# An antibody Fv against the acidic face of acyl carrier protein

The Fv covers a largely helical surface of acyl carrier protein from Aerococcaceae, where aspartates and glutamates surround a set of exposed hydrophobic side chains and a short loop. Every structure and outcome here is computed rather than measured, with designs judged by their predicted interfaces.

Target sequence: MPQTQEVFQTVQRLIVERFGLTEDKVTNEMTFEDLGADSIDVFELIMELEDTFSVQFEDSRIEALKNVGDVVTYIDQLTP

Starting design: VH: QVQLQESGAGLVKPSETLSLTCGVAGGSISSYLWSWIRQPPGKGLEWIGEIYQGRMRIYNPSLKSRVTISVDTSKSQFSLKLSSVTAADTAVYYCARIDLIGRRRVGFAYWGQGTLVTVSS VL: DIQMTQSPSILSASVGDRVTITCRASQSIGTRLAWYQQKPGKAPTLVIYDATSLYSGVPSRFSGTESGTEFTLTISSLQPDDFATYYCQQHGFFYVTFGQGTKLEIK

Modelled complex:
Amino acid sequence: MPQTQEVFQTVQRLIVERFGLTEDKVTNEMTFEDLGADSIDVFELIMELEDTFSVQFEDSRIEALKNVGDVVTYIDQLTP
Amino acid sequence: QVQLQESGAGLVKPSETLSLTCGVAGGSISSYLWSWIRQPPGKGLEWIGEIYQGRMRIYNPSLKSRVTISVDTSKSQFSLKLSSVTAADTAVYYCARIDLIGRRRVGFAYWGQGTLVTVSS
Amino acid sequence: DIQMTQSPSILSASVGDRVTITCRASQSIGTRLAWYQQKPGKAPTLVIYDATSLYSGVPSRFSGTESGTEFTLTISSLQPDDFATYYCQQHGFFYVTFGQGTKLEIK
């Protein structure tokens, strides 16, 4: 399996759990606005992702992450 | 209860760095969301940015390239640095704590008294 | 990003009047809106959070409403202590923005 697809599935699961959605609602194009997430929701999701993937997000990159696909791509870049 | 106090130089020369510290009494600094807000004389409020749990930072896009917010847990302080200042940065600067009720963001429930910073030659 | 349009800019009223101040968000923010009161030379104080919830210690004559992207702050019977400038503030997404302010003046 490509690493990107495994990352997506993990990100999808965490979003489903945190926001109470169904898996089919979470796509690469889904934005934080689509989730109805405020800054606290986003920060807590990011901290959970950091723990899950054993990575640390750069503050300067967090604001550039506009949708789920951006998050997956960034995690791929941080994980060899 | 929680009390916040801004401190720092009240006069800064153009092109230099504005540097402020907010002292926090009566609460844990590492457990909350802390913010800087400013108000030019006679004008409205402008959010500068915030820091979540001493780590995650987000800044007003119009100021982002010039702003740094940090936390010093050992001194129970958080700080603002704003580089390359101009007269447009003259304002009263407030530190504030964002409060939560049931994990919902309430808003800025605790504010410092504010400190005027003037940018002038 | 999300703009907050606050009206009116200045509101003249008398003690005992019912007054209403309005903020309109440029896009949906749900109930992620707060109202602040600010007196001259003082820091703002929180009045309403979550669009309609009265903050602790705030008199019951203050109330907030939400309808789509329109939010109101109402003071049912104006008291001398209520003459101040009022700001709305949104936190719908990453960034925080304030309305321009409404100065509530004695008539």

Numbering is sequential along each chain and follows no antibody scheme. Binder residues carry VH or VL, and all other numbered residues belong to the target.

In the starting model, CDR-H2 lies across Phe43, Ile46 and Met47 and extends to the acidic target residues Glu50, Asp59 and Glu63. CDR-H3 meets Ser39 and Ile40. CDR-L1 faces the loop from Gly36 to Asp38, while CDR-L3 reaches Glu33, Val42 and Ile62. Each design makes one substitution in the baseline, the best design so far, and is compared with it.

## CDR-L3 and CDR-H2 along the helices

VL Phe94Leu, in CDR-L3, is favored by the calculation. The phenylalanine rests against Val42 and Ile62, whereas the leucine lies against Ser39, Val42 and Glu63. VH Ile58 picks up contact with Ile62, and VL Arg32 gains a salt bridge to Asp38. A smaller, branched hydrophobe may let the neighboring loops settle more closely on the target. This design becomes the baseline.

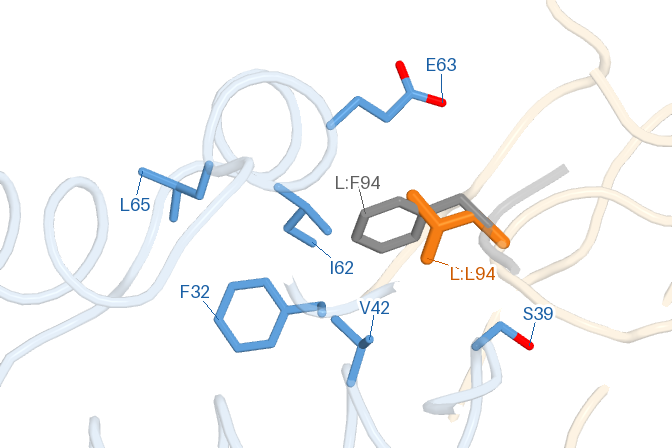
VL Phe94Leu, with the old side chain in gray, the new one in orange, and target Phe32, Ser39, Val42, Ile62, Glu63 and Leu65 in blue. These views use one predicted model apiece and draw its polar contacts as dashes; a bond that most other predictions lack is treated as absent in the text.

The calculation disfavors VH Arg55Leu, in CDR-H2. Arginine forms a salt bridge with target Glu50, which leucine replaces with only a glancing contact at Asp59. VH Gln53 also loses Met47, and VH Ile58 loses Ile62. A nonpolar side chain seems poorly suited to this acidic patch, and the arginine stays.

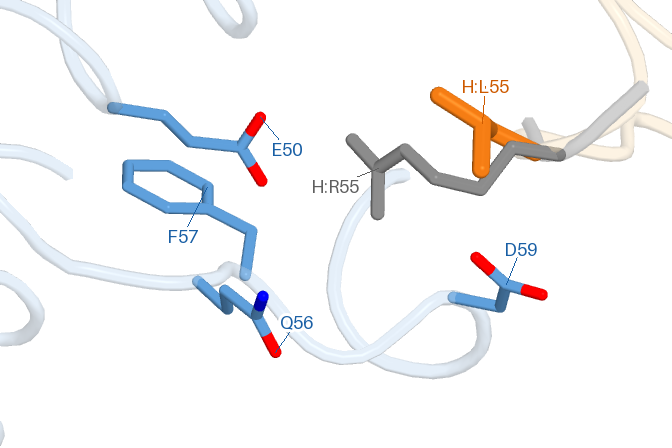
VH Arg55Leu with target Glu50, Gln56, Phe57 and Asp59.

VL Leu94Tyr is disfavored relative to the baseline. Tyrosine keeps the contacts with Ser39, Val42 and Glu63 and even adds a hydrogen bond to the Ile62 backbone. However, VH Ile58 parts from Ile62, and VL Phe93 from Phe32. Both aromatic residues at this position rank below leucine, which suggests that a ring disturbs the surrounding fit. Leucine is retained.

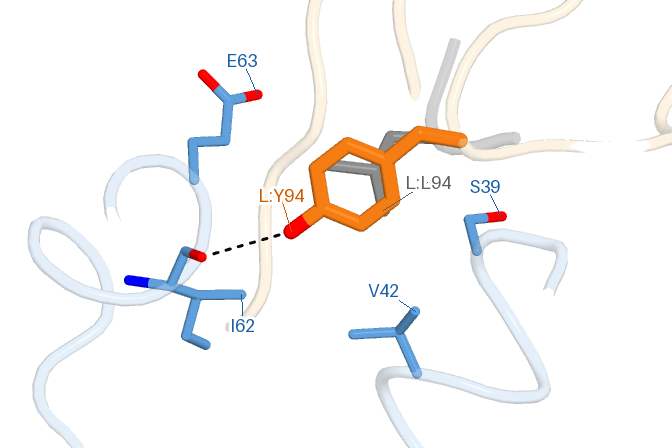
VL Leu94Tyr beside target Ser39, Val42, Ile62 and Glu63.

With VH Arg55Gly, the design is disfavored. The salt bridge to target Glu50 disappears, and glycine only skims Asp59. Nearby, VH Tyr52 gives up its contact and hydrogen bond with Glu44 and meets Ile40, which VH Leu33 no longer touches. Added backbone flexibility could contribute, but the lost charge pair is common to the glycine and leucine variants and is the simpler explanation. The baseline stands.

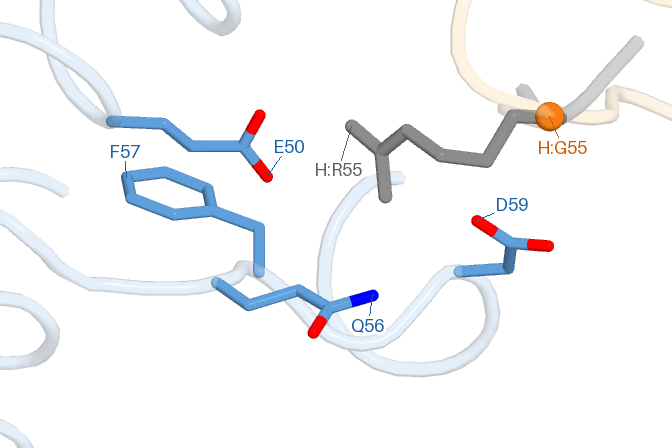
VH Arg55Gly, shown with target Glu50, Gln56, Phe57 and Asp59.

The calculation is essentially indifferent to VH Tyr52Phe, also in CDR-H2. Tyrosine lies against Phe43, Glu44 and Met47 and hydrogen bonds to Glu44. Phenylalanine keeps the two hydrophobic partners and loses Glu44. The hydroxyl therefore appears to add little, perhaps because water can satisfy the glutamate about as well. Tyrosine is carried forward.

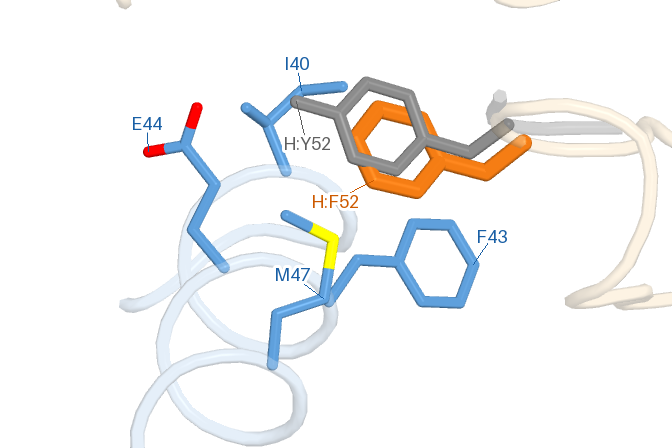
VH Tyr52Phe among target Ile40, Phe43, Glu44 and Met47.

## CDR-H3 at Ile40

VH Leu100Ile comes out level with the baseline. Both isomers touch Ile40, with no contact changes elsewhere. Moving the branch point preserves size and hydrophobicity, and this site seems to accept either shape. The baseline keeps leucine.

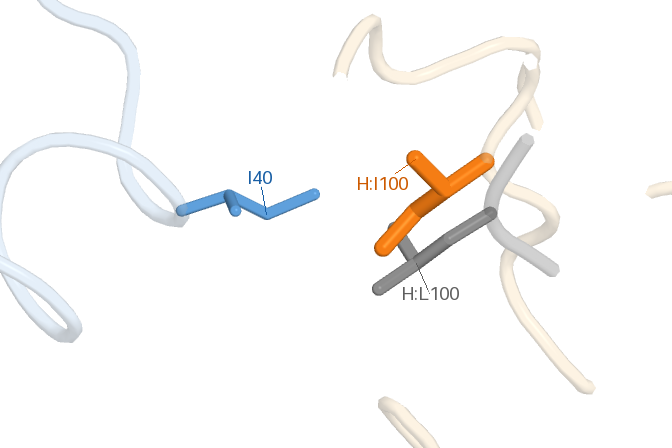
VH Leu100Ile next to target Ile40.

## CDR-L1 at the Gly36 loop

The calculation favors VL Gly30Lys. Glycine has no consistent contact with the target, while lysine reaches the Gly36 backbone and forms a hydrogen bond. Further hydrogen bonds appear from VL Gln27 to Glu33 and from VL Arg32 to the Ala37 backbone, and VH Arg55 meets Met47. In exchange, VH Glu50 loses its hydrogen bond to Ser39, VH Gln53 its contact with Met47, and VL Arg32 its salt bridge to Asp38. A long polar side chain plausibly helps CDR-L1 engage this edge of the site. The lysine joins the baseline.

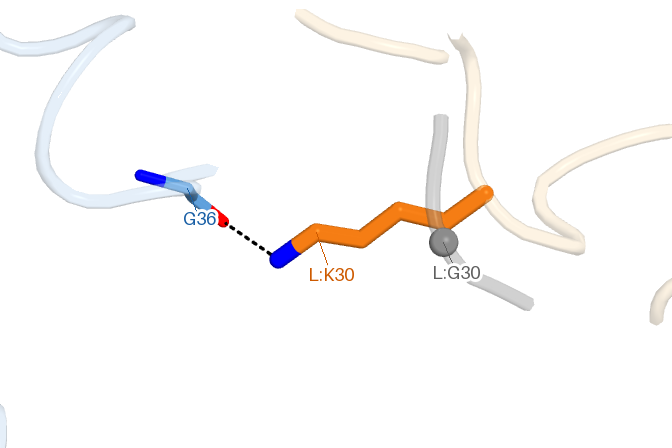
VL Gly30Lys with target Gly36.

VL Lys30Gln is neither favored nor disfavored. Glutamine only brushes Gly36, without the backbone hydrogen bond. Neither that bond nor the positive charge thus seems essential to the advantage over glycine, which may instead reflect how a side chain here shapes the loop. Lysine remains in place.

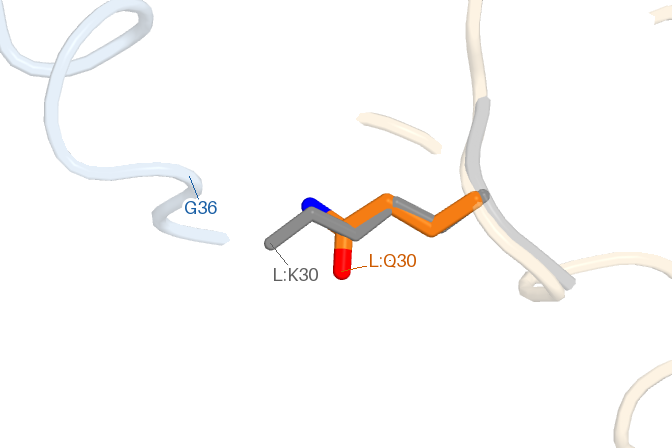
VL Lys30Gln near target Gly36.

## CDR-H2 at Asp59

VH Arg57His leaves the ranking about where it is. The salt bridge to Asp59 becomes a simple contact, but VH Arg55 forms its own bridge to that aspartate. VH Glu50 regains Ser39, VH Gln53 replaces VH Arg55 against Met47, and VL Arg32 loses its bond to Ala37. The neighboring arginine may compensate for the missing charge. The substitution is not carried forward.

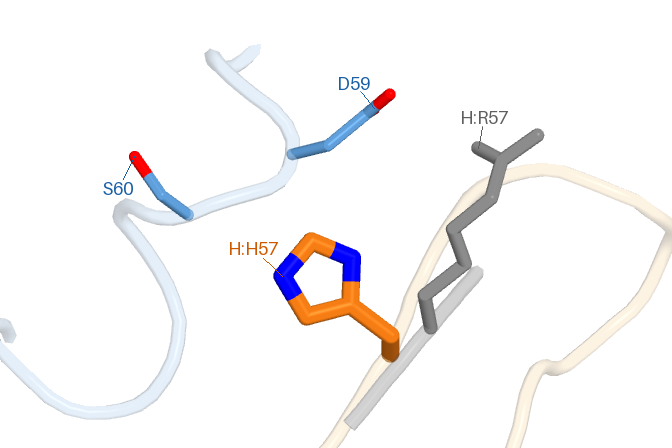
VH Arg57His alongside target Asp59 and Ser60.

## CDR-L3 at Glu33 and Gly36

VL Gly92Leu is strongly favored by the calculation. Glycine makes only faint contact with Ala37 and Asp38, whereas leucine sits against Glu33 and Gly36. VL Lys30 now meets Asp34, VH Arg105 meets Asp38, and VH Glu50 hydrogen bonds to Ser39. Lost are the VH Ile58 contact with Glu63, the VH Arg103 salt bridge to Glu44 and the VL Arg32 bond to Ala37.

Leucine probably fills space that glycine leaves open. Even an acidic surface offers nonpolar contact, through the methylene groups of a glutamate and the exposed backbone of a glycine. This design is the new baseline.

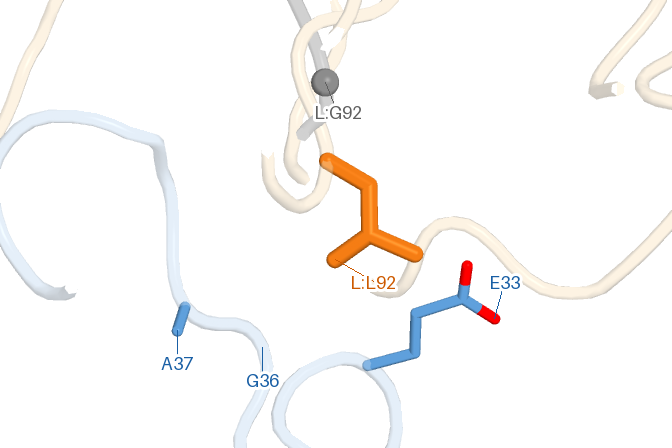
VL Gly92Leu with target Glu33, Gly36 and Ala37.

The calculation strongly disfavors VL Leu92Asn. Asparagine trades the close fit against Glu33 and Gly36 for a hydrogen bond to the Glu33 backbone, and VL Arg32 gains a salt bridge to Asp41. Since asparagine is broadly similar to leucine in shape, the result points to nonpolar surface as the useful property. An amide must shed water to enter an interface, and a new hydrogen bond may not repay that cost. Leucine stays.

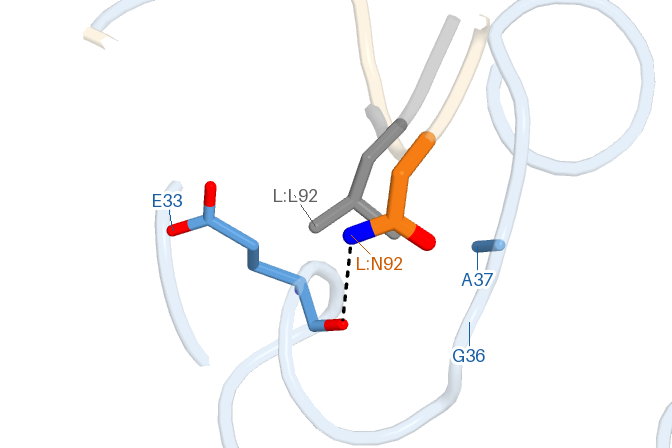
VL Leu92Asn beside target Glu33, Gly36 and Ala37.

## CDR-H2 at the acidic rim

VH Tyr59Ile makes no appreciable difference to the calculation. In the current baseline the tyrosine only grazes Glu63, and isoleucine does the same. So marginal a contact probably gives the target little means of distinguishing them. Tyrosine is kept.

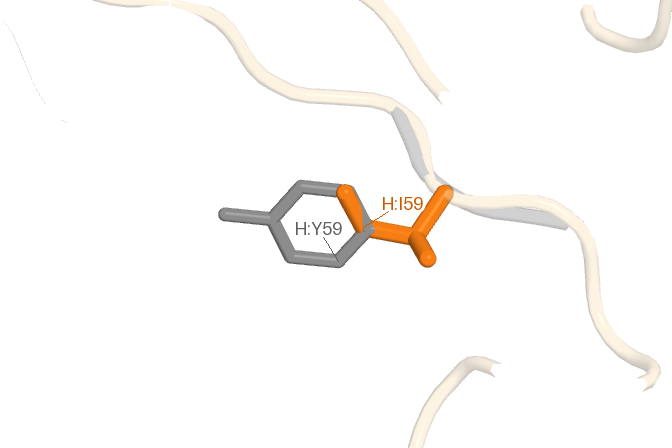
VH Tyr59Ile, with no target residue close enough to be drawn.

VH Arg55Lys ranks on a par with the baseline. Lysine preserves the salt bridge to target Glu50. Taken with the disfavored leucine and glycine variants, this suggests that the position needs a positive charge on a long side chain, supplied by either an amine or a guanidinium group. The baseline continues with arginine.

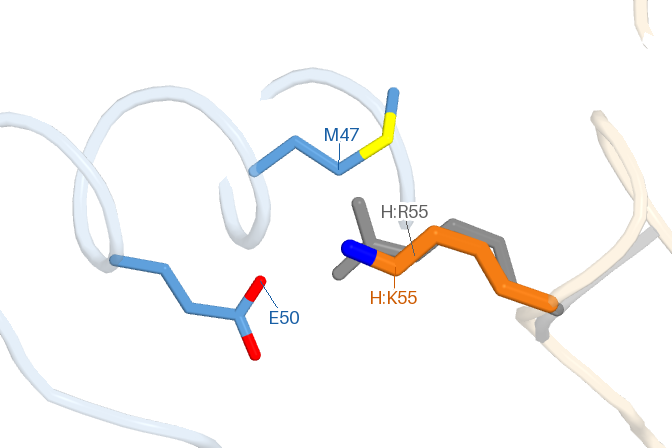
VH Arg55Lys with target Met47 and Glu50.

## CDR-H3 near Arg18 and Asp38

For VH Arg103Thr, the calculation shows no clear preference. The arginine sits near another positive charge, target Arg18, while threonine scarcely reaches Arg18 or Asp41. Removing a like-charge pair might be expected to help, but the repulsion may be weak, and threonine offers little in its place. The baseline is unchanged.

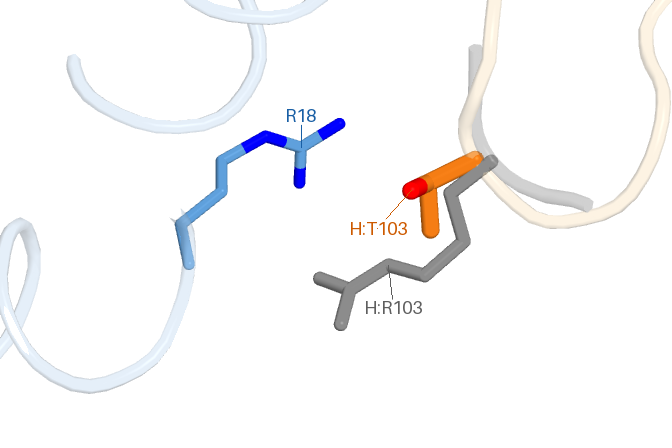
VH Arg103Thr near target Arg18.

VH Arg105Asp is roughly neutral in the calculation. The backbone hydrogen bond to Asp38 survives the charge reversal. Arginine's close fit against Asp38 and its hydrogen bond to Ser39 give way to a contact with Ile40, and the new carboxylate lies near that of Asp38. The backbone bond may be what matters, though the contacts do not explain why the like charges are tolerated. Arginine is retained.

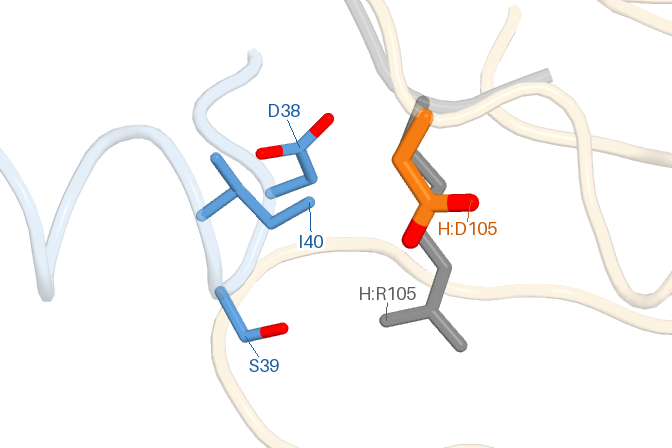
VH Arg105Asp among target Asp38, Ser39 and Ile40.

## CDR-H2 at Phe43 and CDR-L1 at Asp38

With VH Tyr52Lys, the design ranks about the same. In this baseline tyrosine covers Ile40, Phe43, Glu44 and Met47 and hydrogen bonds to Glu44, whereas lysine lies along Ser39, Ile40 and Phe43. VH Gln53 takes over from VH Ile58 at Phe43, VH Met56 reaches Ile62, and VH Arg57 adds a backbone hydrogen bond to Asp59. Lysine's aliphatic stem and these adjustments may together stand in for the ring. Tyrosine stays.

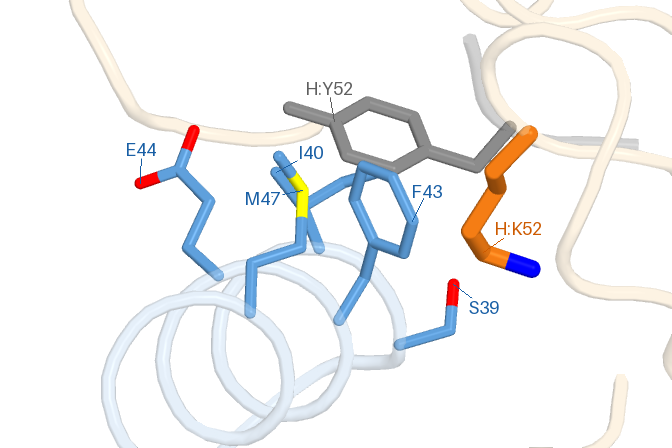
VH Tyr52Lys with target Ser39, Ile40, Phe43, Glu44 and Met47.

The calculation treats VL Arg32Thr much like the baseline. Arginine rests against Asp38 and forms a salt bridge with it, while threonine makes only slight contact with Gw36, the loop glycine. VL His91 gains a contact with Asp38, which may offset the loss. The bridge also comes and goes in earlier designs, consistent with a minor role. The substitution is not adopted.

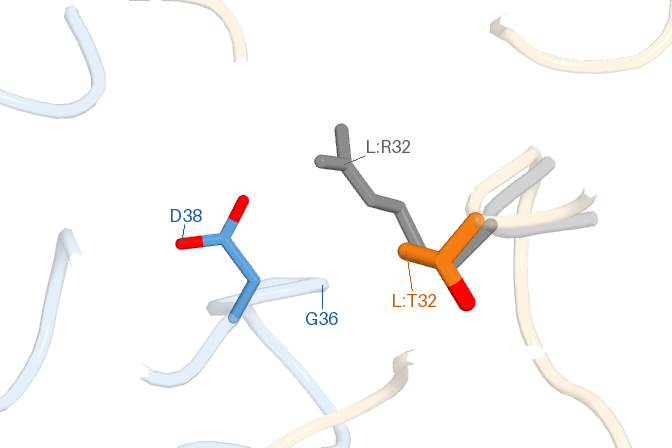
VL Arg32Thr beside target Gly36 and Asp38.

## The interface as a whole

The best design of the series combines VL Gly30Lys, VL Gly92Leu and VL Phe94Leu with an unchanged VH. The calculation strongly favors it over the start, and its interface is predicted with confidence.

Final design: VH: QVQLQESGAGLVKPSETLSLTCGVAGGSISSYLWSWIRQPPGKGLEWIGEIYQGRMRIYNPSLKSRVTISVDTSKSQFSLKLSSVTAADTAVYYCARIDLIGRRRVGFAYWGQGTLVTVSS VL: DIQMTQSPSILSASVGDRVTITCRASQSIKTRLAWYQQKPGKAPTLVIYDATSLYSGVPSRFSGTESGTEFTLTISSLQPDDFATYYCQQHLFLYVTFGQGTKLEIK

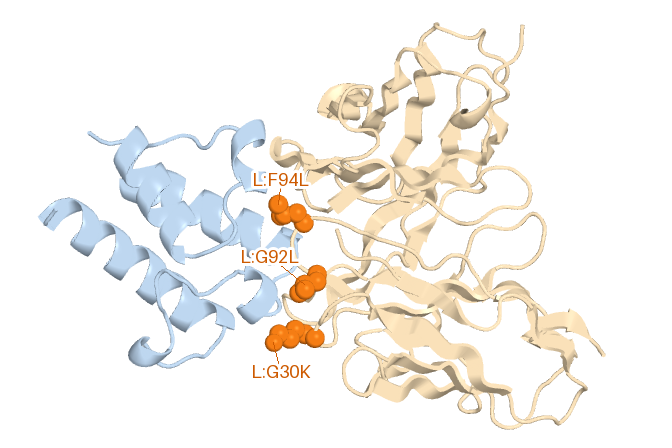
The whole final complex, with the target in pale blue, the binder in pale orange and the side chains that differ from the start as orange spheres.

Against this target, the predictions favor aliphatic side chains in CDR-L3. Leucine at VL 92, against Glu33 and Gly36, has the largest effect, and leucine at VL 94 suits the surface around Val42 and Ile62. Between them, VL Phe93 contacts Phe32, Glu33, Val42 and Lys66 and pairs its backbone with Ala37 and Ser39, although no design varies it. At VL 30, a long polar residue is preferred, with lysine and glutamine about equal.

In VH, the predictions favor arginine or lysine at position 55, opposite target Glu50. Hydrophobic VH residues cover Ile40 and Phe43 in the model, yet VH 52 accepts tyrosine, phenylalanine or lysine. The substitutions at VH 57, 59, 100, 103 and 105 and at VL 32 change little, so an acidic target does not appear to reward every salt bridge equally.

For predicted binding, the choices to avoid are glycine or asparagine at VL 92, phenylalanine or tyrosine at VL 94, glycine at VL 30, and loss of the positive charge at VH 55.